# Nanobody design against a Treponema pedis toxin

The target is a RelE/StbE family addiction module toxin from Treponema pedis.

Target sequence: MTVVLTNAAKKNLKALDKTAAKEIIKYLREIERLENPKIKGKSLKGNLSGLWRYRVMNYRILCRILEDKMIIYVIKIGHRKDVYSRIPVQV

Starting nanobody, numbered sequentially along the chain: EVQLVESGGGLVRAGGSLRLSCAASLRTDDFFMLDMGWFRQDPGKEREFVAAIDWNNGRTSYPDSVKGRFTISKDNARNAVYLQMNNLKPEDTAVYYCAVEVIHFTPLGELYYWGQGTQVTVSS

Predicted complex (target, then binder):
């Protein structure tokens, strides 16, 4: 699988301190190496249905997993208290 | 790919000054710069840290050997760093290398890039 960040997710990552940004990048590279990216993280429910969530420290990574294209789109990265608000328009 | 272009090296007498420049040439918008700085190396010796600046918050770092004599600064618009070297000593003679640490989005990763080096020679 290939992890691709939307422009909004890149902006989210650039706003974090460099230690957090490095840990998130390391985690996403580990996800790229998985045969099944869904062995980590959880599906979201309700109005966020269709999204997948990963956890790194106090941060959350919101994704769309497109299995037919072998792509994981990271659409938002944020602190656990803030990440679920104002989900960006799809790529 | 990030390319680093160094300039400003040369020959100077002890007590003199030089200003080194290094510009990062970004081939795409797909990089996020973390730290940028300078290392130096004499032939047959290990590379020595000289100066670094955090690209986002501007914090600087120096070893005791150059503290008070060398100053690193940055220009965000040009993706460049500068090393002002004052009160130069013969032991500052070395090849000076610019370096940058980036987050790369395609392919995803964290990488260091190095310049080709610029010679600084301090004569007594």
């Amino acid at each position: 699988m290939t992890v691709v960040l939307t422009n909004a997710a890149k902006k989210n990552l650039k706003a974090l301190d460099k230690t957090a940004a490095k840990e998130i990048i390391k985690y996403l590279r580990e996800i790229e190496r998985l045969e099944n990216p869904k062995i980590k993280g959880k599906s979201l429910k309700g109005n966020l249905s269709g999204l997948w969530r990963y956890r790194v420290m106090n941060y959350r990574i919101l994704c769309r997993i497109l299995e037919d294209k072998m792509i994981i789109y990271v659409i938002k990265i944020g602190h656990r208290k803030d990440v679920y608000s104002r989900i960006p328009v799809q790529v | 790919e990030v390319q680093l272009v160094e300039s400003g090296g040369g020959l100077v007498r002890a007590g003199g000054s030089l200003r080194l420049s290094c510009a990062a040439s970004l081939r795409t918008d797909d990089f996020f710069m973390l730290d940028m700085g300078w290392f130096r190396q004499d032939p047959g010796k290990e590379r020595e840290f000289v100066a670094a600046i955090d690209w986002n918050n501007g914090r600087t770092s120096y070893p005791d050997s150059v503290k008070g004599r060398f100053t690193i600064s940055k220009d965000n618009a040009r993706n460049a760093v500068y090393l002002q070297m004052n009160n130069l000593k013969p032991e500052d003679t070395a090849v000076y290398y610019c370096a940058v640490e980036v987050i790369h989005f395609t392919p995803l990763g964290e990488l260091y890039y190095w310049g080709q080096g610029t010679q600084v020679t301090v004569s007594s």

All structures and binding effects here are computed predictions, untested by experiment.

## L108F/E110Y

Problem: In the binder's CDR3, Leu108 rests against the target's Val3, Ile25, Leu28 and Arg29, and Glu110 against target Lys22. How would predicted binding shift with L108F/E110Y?

Solution: It would probably weaken sharply. No reliable bound structure emerges. A ring may be too bulky at 108, but either swap could be responsible.

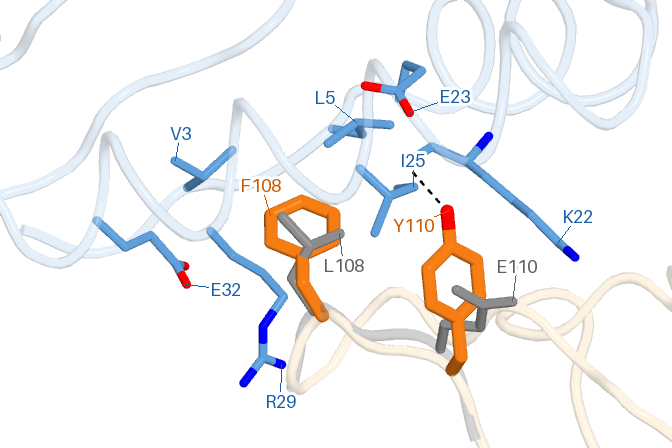
L108F/E110Y near target Val3, Lys22, Ile25 and Arg29, with old side chains gray, new ones orange and target residues blue. Each close-up shows one of several predicted models, with close polar atoms joined by dashes; some don't hold up in repeat predictions, and the text doesn't count them.

## D35Q/L108S

Problem: The binder's Asp35, in CDR1, forms a salt bridge with target Lys18, while Leu108 covers the largely hydrophobic patch around target Leu28. Does D35Q/L108S improve predicted binding over the incumbent, still the starting design?

Solution: No, predicted binding declines steeply, and the binder's placement becomes uncertain. Glutamine removes a charge and serine removes nonpolar surface, so both are plausible culprits.

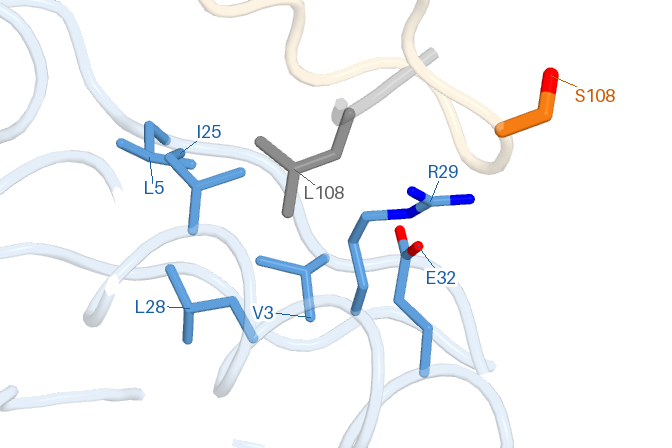
L108S laid onto the earlier design's pose, near target Val3, Ile25, Leu28 and Arg29.

## L108I

Problem: Binder Leu108 reaches from Val3 on a target strand to Ile25, Leu28 and Arg29 on a helix. What happens to modeled binding with L108I?

Solution: It is roughly unchanged, so leucine stays. Ile108 keeps target Ile25 and Leu28 but lets go of Val3 and Arg29. Similar size and hydrophobicity apparently suffice.

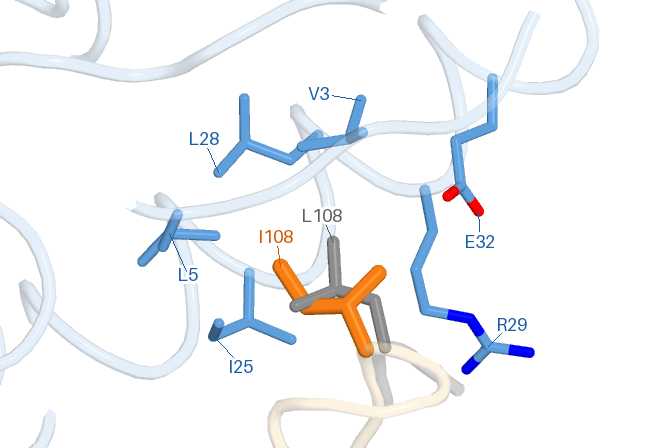
L108I beside target Val3, Ile25, Leu28 and Arg29.

## L108E

Problem: Binder Leu108 touches positively charged target Arg29 as well as Val3, Ile25 and Leu28. What is the expected effect of L108E?

Solution: It is expected to diminish binding greatly, and no convincing complex is found. Burying a carboxylate among hydrophobic side chains probably costs more than the arginine could repay.

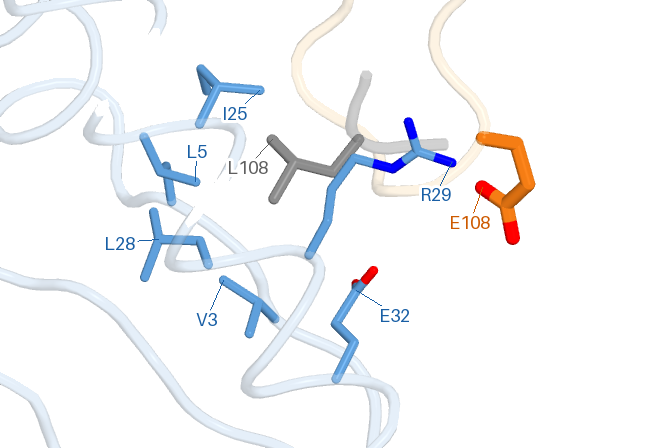
L108E laid onto the earlier design's pose, near target Val3, Ile25, Leu28 and Arg29.

## L34Y

Problem: The binder's Leu34, in CDR1, lies against target Lys22. How would predicted binding shift with L34Y?

Solution: It would likely weaken. Tyr34 spreads across target Lys18, Ala21 and Lys22, but binder Asp54 loses its salt bridge to Lys18. Binder Ile103 also leaves target Ala21, and binder Leu108 leaves target Val3. The ring seems to gain contact at its neighbors' expense.

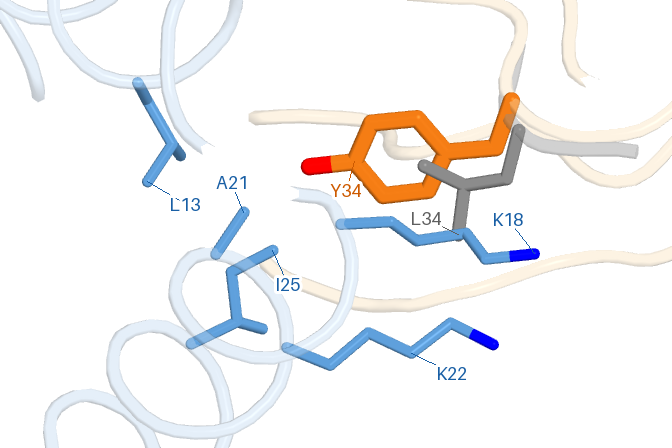
L34Y beside target Lys18, Ala21 and Lys22.

## F32W/E110W

Problem: Binder Phe32, in CDR1, touches target Lys14, and binder Glu110 touches target Lys22. Does F32W/E110W improve predicted binding over the incumbent?

Solution: Yes, predicted binding improves, and this becomes the incumbent. Trp32 keeps target Lys14 and adds Leu13 and Ala21, though binder Ile103 gives up Ala21. Trp110 stays against target Lys22. Broad rings may suit the hydrocarbon stems of these lysines, but neither swap can be credited alone.

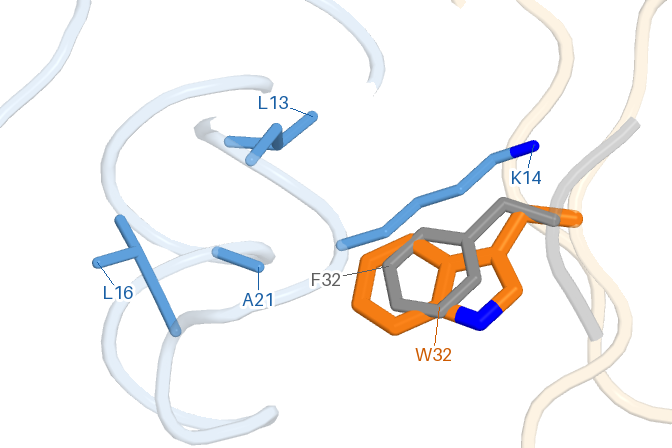
F32W beside target Leu13, Lys14, Leu16 and Ala21.

## L34T

Problem: In the new incumbent, binder Leu34 touches target Lys18 and Lys22. What happens to modeled binding with L34T?

Solution: Nothing much, so leucine stays. Thr34 holds only Lys18, and nearby contacts trade off: binder Leu108, for example, gains target Leu5 but loses Arg29. A small, neutral side chain seems sufficient at 34.

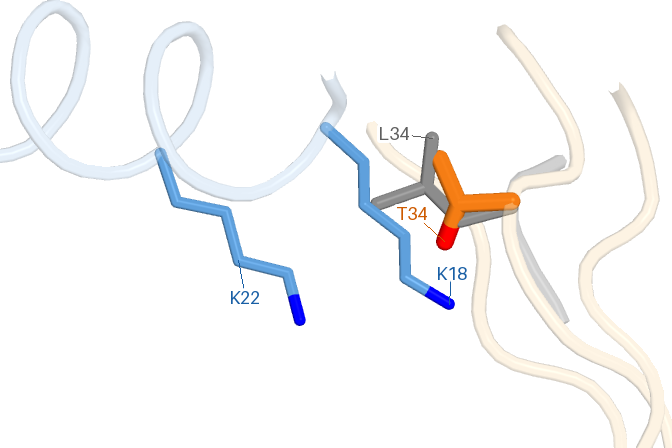
L34T beside target Lys18 and Lys22.

## L34E

Problem: Binder Leu34 sits against the target's positively charged Lys18 and Lys22. What is the expected effect of L34E?

Solution: It is expected to diminish binding severely, leaving no dependable pose. Binder Asp35, Asp54 and Glu101 already pair with these lysines, so another acid may crowd like charges together.

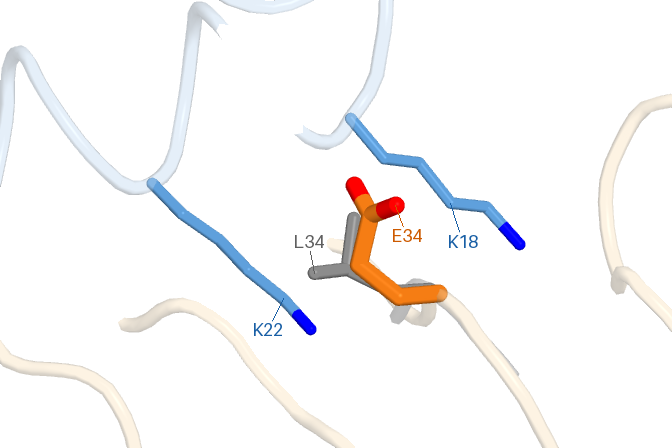
L34E near target Lys18 and Lys22.

## D35P

Problem: Binder Asp35 makes a salt bridge with target Lys18. How would predicted binding shift with D35P?

Solution: It would likely weaken. Pro35 touches Lys18 but offers no charge, and binder Asp54 loses its bridge to that lysine too. Binder Trp110 gains target Ile25, apparently too little to offset the lost charge pairing.

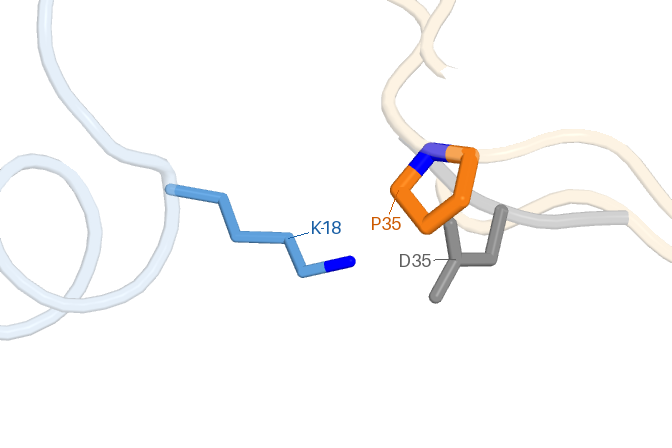
D35P beside target Lys18.

## F105D

Problem: The binder's Phe105, in CDR3, nestles among target Leu5, Lys10, Leu13 and Lys14. Does F105D improve predicted binding over the incumbent?

Solution: No, predicted binding declines sharply. Asp105 forms a salt bridge with Lys10 but abandons the rest of that patch. Despite some gains elsewhere, binder Trp32 loses target Ala21, and binder Asp54 its bridge to target Lys18. A charge pair is probably a poor substitute for covering the target's leucines.

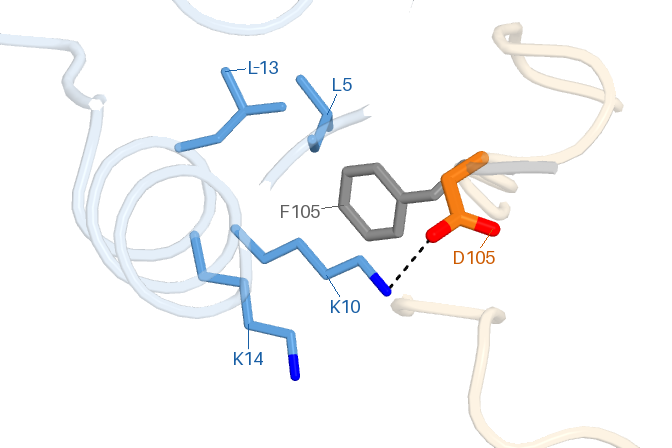
F105D among target Leu5, Lys10, Leu13 and Lys14.

## P107L

Problem: The binder's Pro107, in CDR3, has no lasting contact with the target. What happens to modeled binding with P107L?

Solution: It improves, and Leu107 joins the incumbent. The leucine only grazes target Arg29, while binder Trp110 gains target Ile25. The benefit may be indirect, with the loop settling better once proline no longer constrains its backbone.

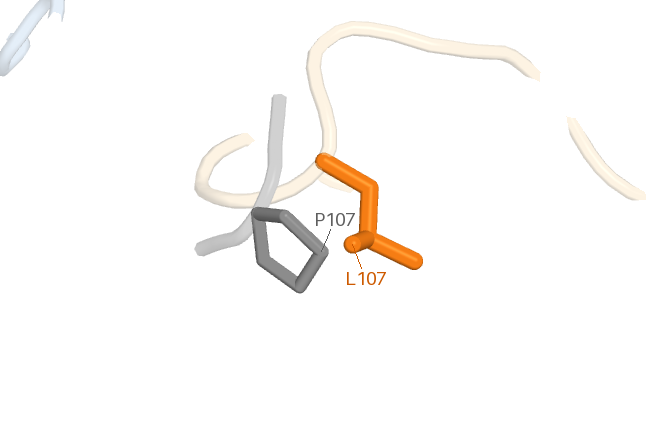
P107L, with no target residue close enough to draw.

## I103W/Y112M

Problem: In the binder's CDR3, Ile103 rests on target Ile25, and Tyr112 brushes target Lys22. What is the expected effect of I103W/Y112M?

Solution: It is expected to diminish binding greatly. Trp103 reaches target Lys18, Ala21, Lys22 and Ile25, Met112 makes no stable contact, and the binder adopts a different pose. The tryptophan may be too large for the original fit, though losing the tyrosine could also matter.

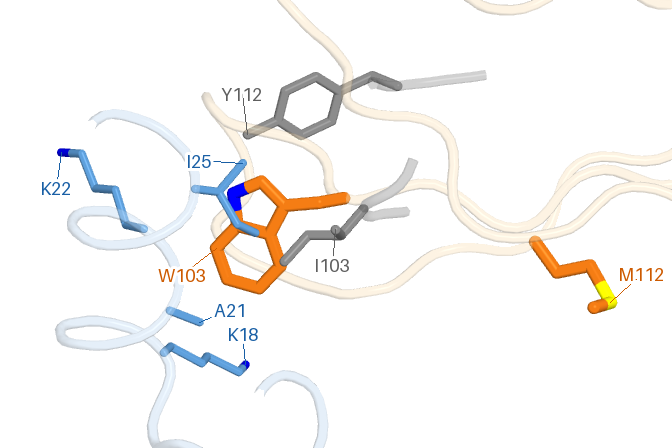
I103W/Y112M near target Lys18, Ala21, Lys22 and Ile25.

## L34F

Problem: Binder Leu34 now touches only target Lys18. How would predicted binding shift with L34F?

Solution: It would likely weaken a great deal. Phe34 adds target Ala21, while binder Trp32 loses both Ala21 and Leu13. Target Lys18 gains a salt bridge to binder Glu101 but loses the one to Asp54. As with tyrosine, a ring here appears to displace useful neighbors.

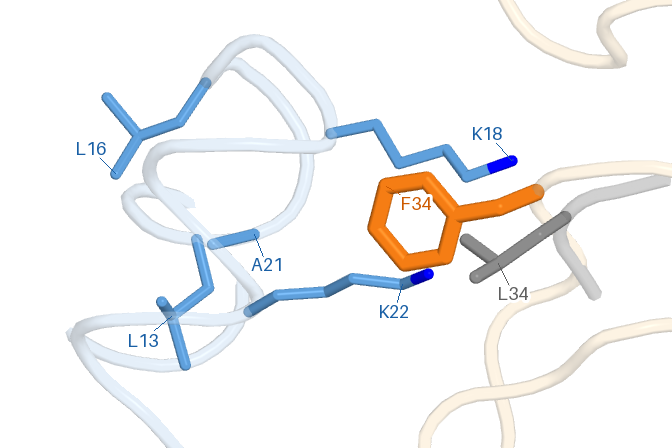
L34F near target Leu13, Lys18, Ala21 and Lys22.

## N56S

Problem: The binder's Asn56, in CDR2, makes no consistent contact with the target. Does N56S improve predicted binding over the incumbent?

Solution: No, predicted binding is on a par, and asparagine stays. Ser56 does not engage the target either, which probably explains why the swap matters so little.

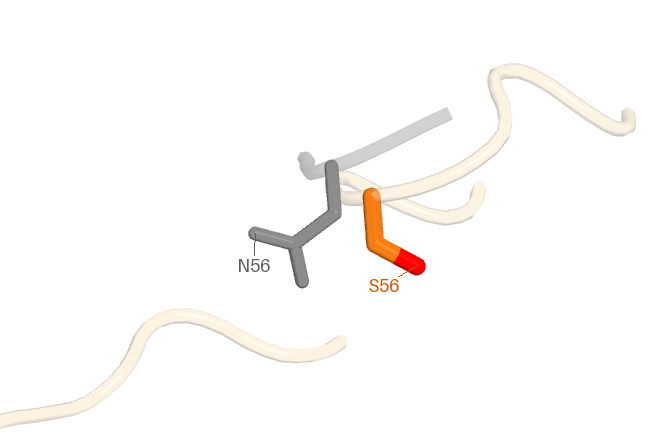
N56S, with no target residue within drawing range.

## L107W

Problem: Binder Leu107 lightly brushes target Arg29. What happens to modeled binding with L107W?

Solution: It is roughly unchanged, so leucine stays. Trp107 also just skims Arg29, and binder Trp110 loses a contact with target Lys26. That such different side chains perform alike fits the idea that removing proline is what helps.

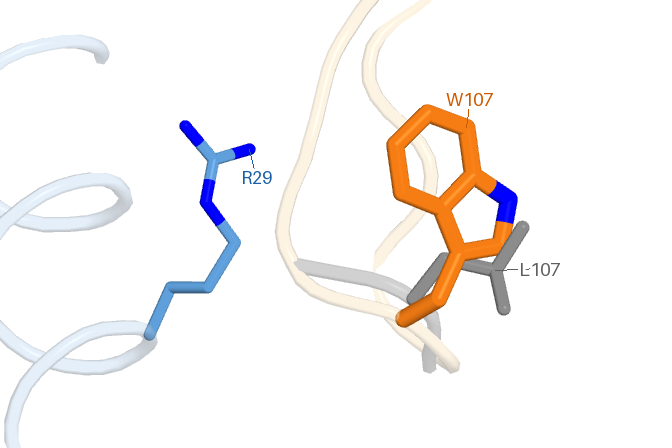
L107W beside target Arg29.

## F31N

Problem: The binder's Phe31, in CDR1, has no persistent contact with the target. What is the expected effect of F31N?

Solution: It is expected to enhance binding, and Asn31 enters the incumbent. The asparagine makes only glancing contact with target Lys14, and binder Leu108 loses target Ile25, so the contacts do not explain the gain. A polar residue may simply suit this peripheral spot.

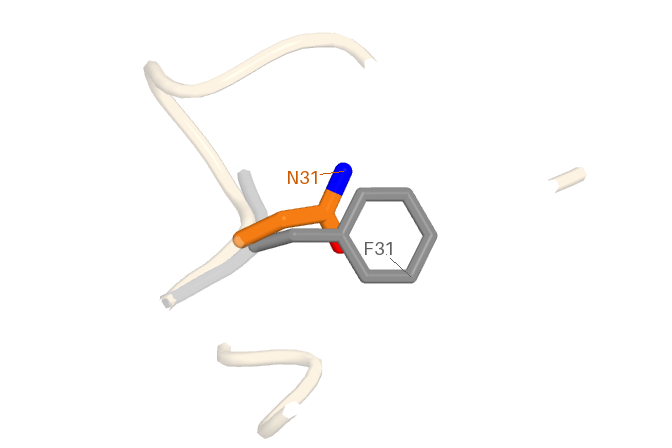
F31N, with no target residue near enough to show.

## T106R

Problem: The binder's Thr106, in CDR3, does not steadily engage the target. How would predicted binding shift with T106R?

Solution: It would probably not shift, and threonine stays. Arg106 finds no regular partner either, so its charge presumably remains clear of the target's lysines.

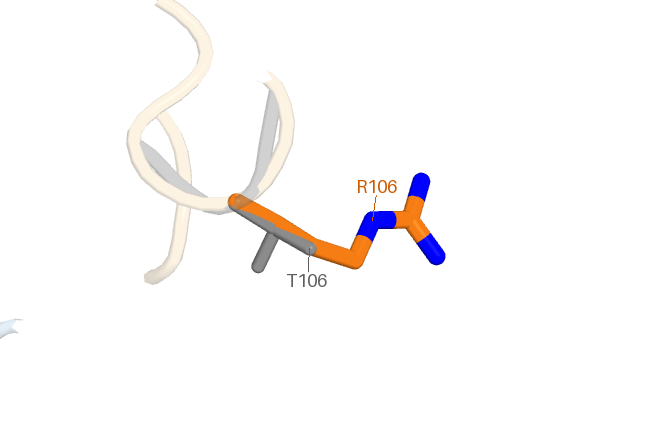
T106R, with no target residue close enough to draw.

## L34F/G109T

Problem: Binder Leu34 lies against target Lys18, and binder Gly109, in CDR3, skims target Ile25 and Arg29. Does L34F/G109T improve predicted binding over the incumbent?

Solution: No, predicted binding declines steeply. Thr109 keeps glycine's faint contacts. Phe34 again reaches target Ala21, and binder Trp32 again loses Ala21 and Leu13. Binder Asp29 also loses its backbone hydrogen bond to target Lys10. L34F alone produces a large predicted drop, so it is the likelier cause.

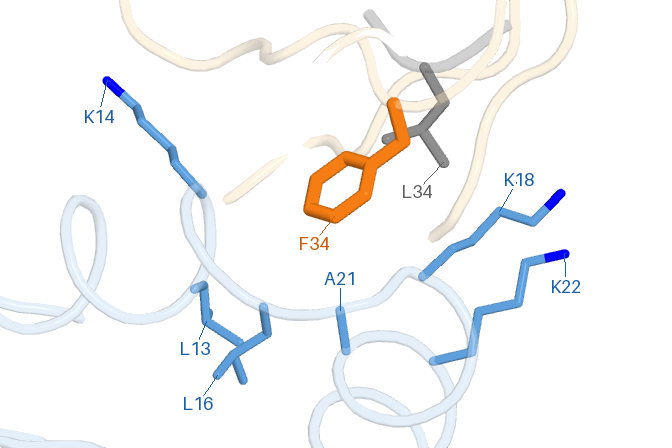
L34F near target Leu13, Lys18 and Ala21.

## W32F/F105L

Problem: Binder Trp32 covers target Leu13, Lys14 and Ala21, and binder Phe105 covers target Leu5, Lys10, Leu13 and Lys14. What happens to modeled binding with W32F/F105L?

Solution: It gets much weaker, and the incumbent stands. Phe32 keeps only Lys14, Leu105 keeps only Leu5 and Lys10, and binder Asp29 loses its backbone hydrogen bond. Neither smaller side chain reaches target Leu13, a plausible reason for the drop, though their shares cannot be separated.

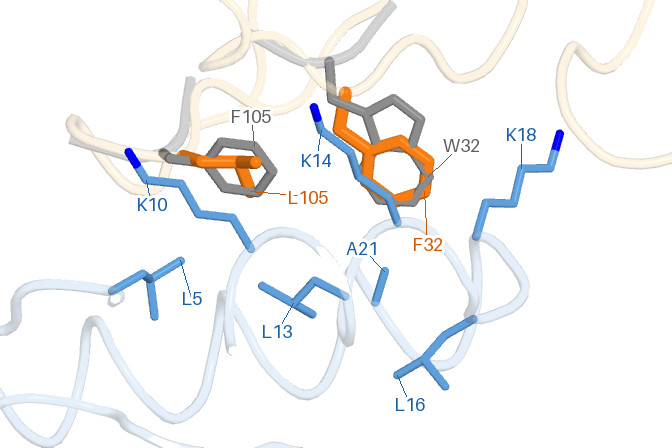
W32F/F105L near target Leu5, Lys10, Leu13, Lys14 and Ala21.

## What this target wants from a binder

The best design overall carries F31N/F32W/P107L/E110W. It has a confidently modeled interface and is predicted to bind far better than the start.

Final sequence: EVQLVESGGGLVRAGGSLRLSCAASLRTDDNWMLDMGWFRQDPGKEREFVAAIDWNNGRTSYPDSVKGRFTISKDNARNAVYLQMNNLKPEDTAVYYCAVEVIHFTLLGWLYYWGQGTQVTVSS

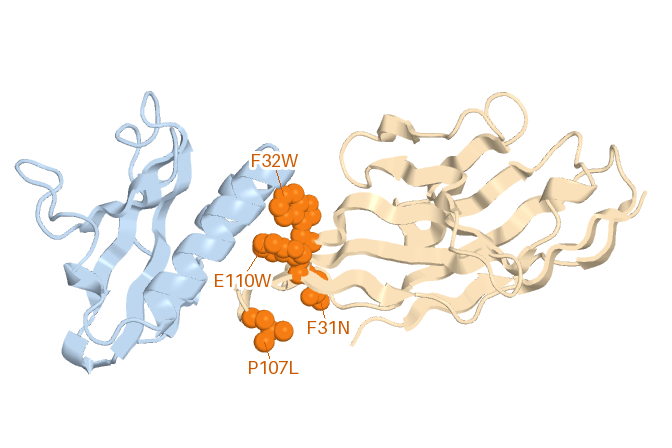
The final complex, with the target pale blue, the binder pale orange and side chains that differ from the start as orange spheres.

The predictions favor large aromatics at binder positions 32 and 105, where Trp32 and Phe105 together cover target Leu5, Lys10, Leu13, Lys14 and Ala21. Position 108 wants leucine or isoleucine. The final Leu108 meets target Val3, Leu5, Leu28, Arg29 and Glu32, with a backbone hydrogen bond to Arg29. Binder Ile103 and Trp110 cover target Ile25, and Trp110 also lies along Lys22, though its benefit is seen only alongside Trp32.

They also favor keeping the binder's existing charge pairs: Asp30 with target Lys10, Asp35 and Asp54 with target Lys18, and Glu101 with target Lys22. Binder position 34 does best with a modest, neutral side chain such as leucine or threonine. At the binder's margins, asparagine is preferred to phenylalanine at 31, and leucine or tryptophan to proline at 107, while 56 and 106 tolerate the swaps tried.

The models argue against rings at binder position 34, proline at 35, shrinking 32 and 105 together, and acids at 34, 105 or 108, even with a positive target residue close by.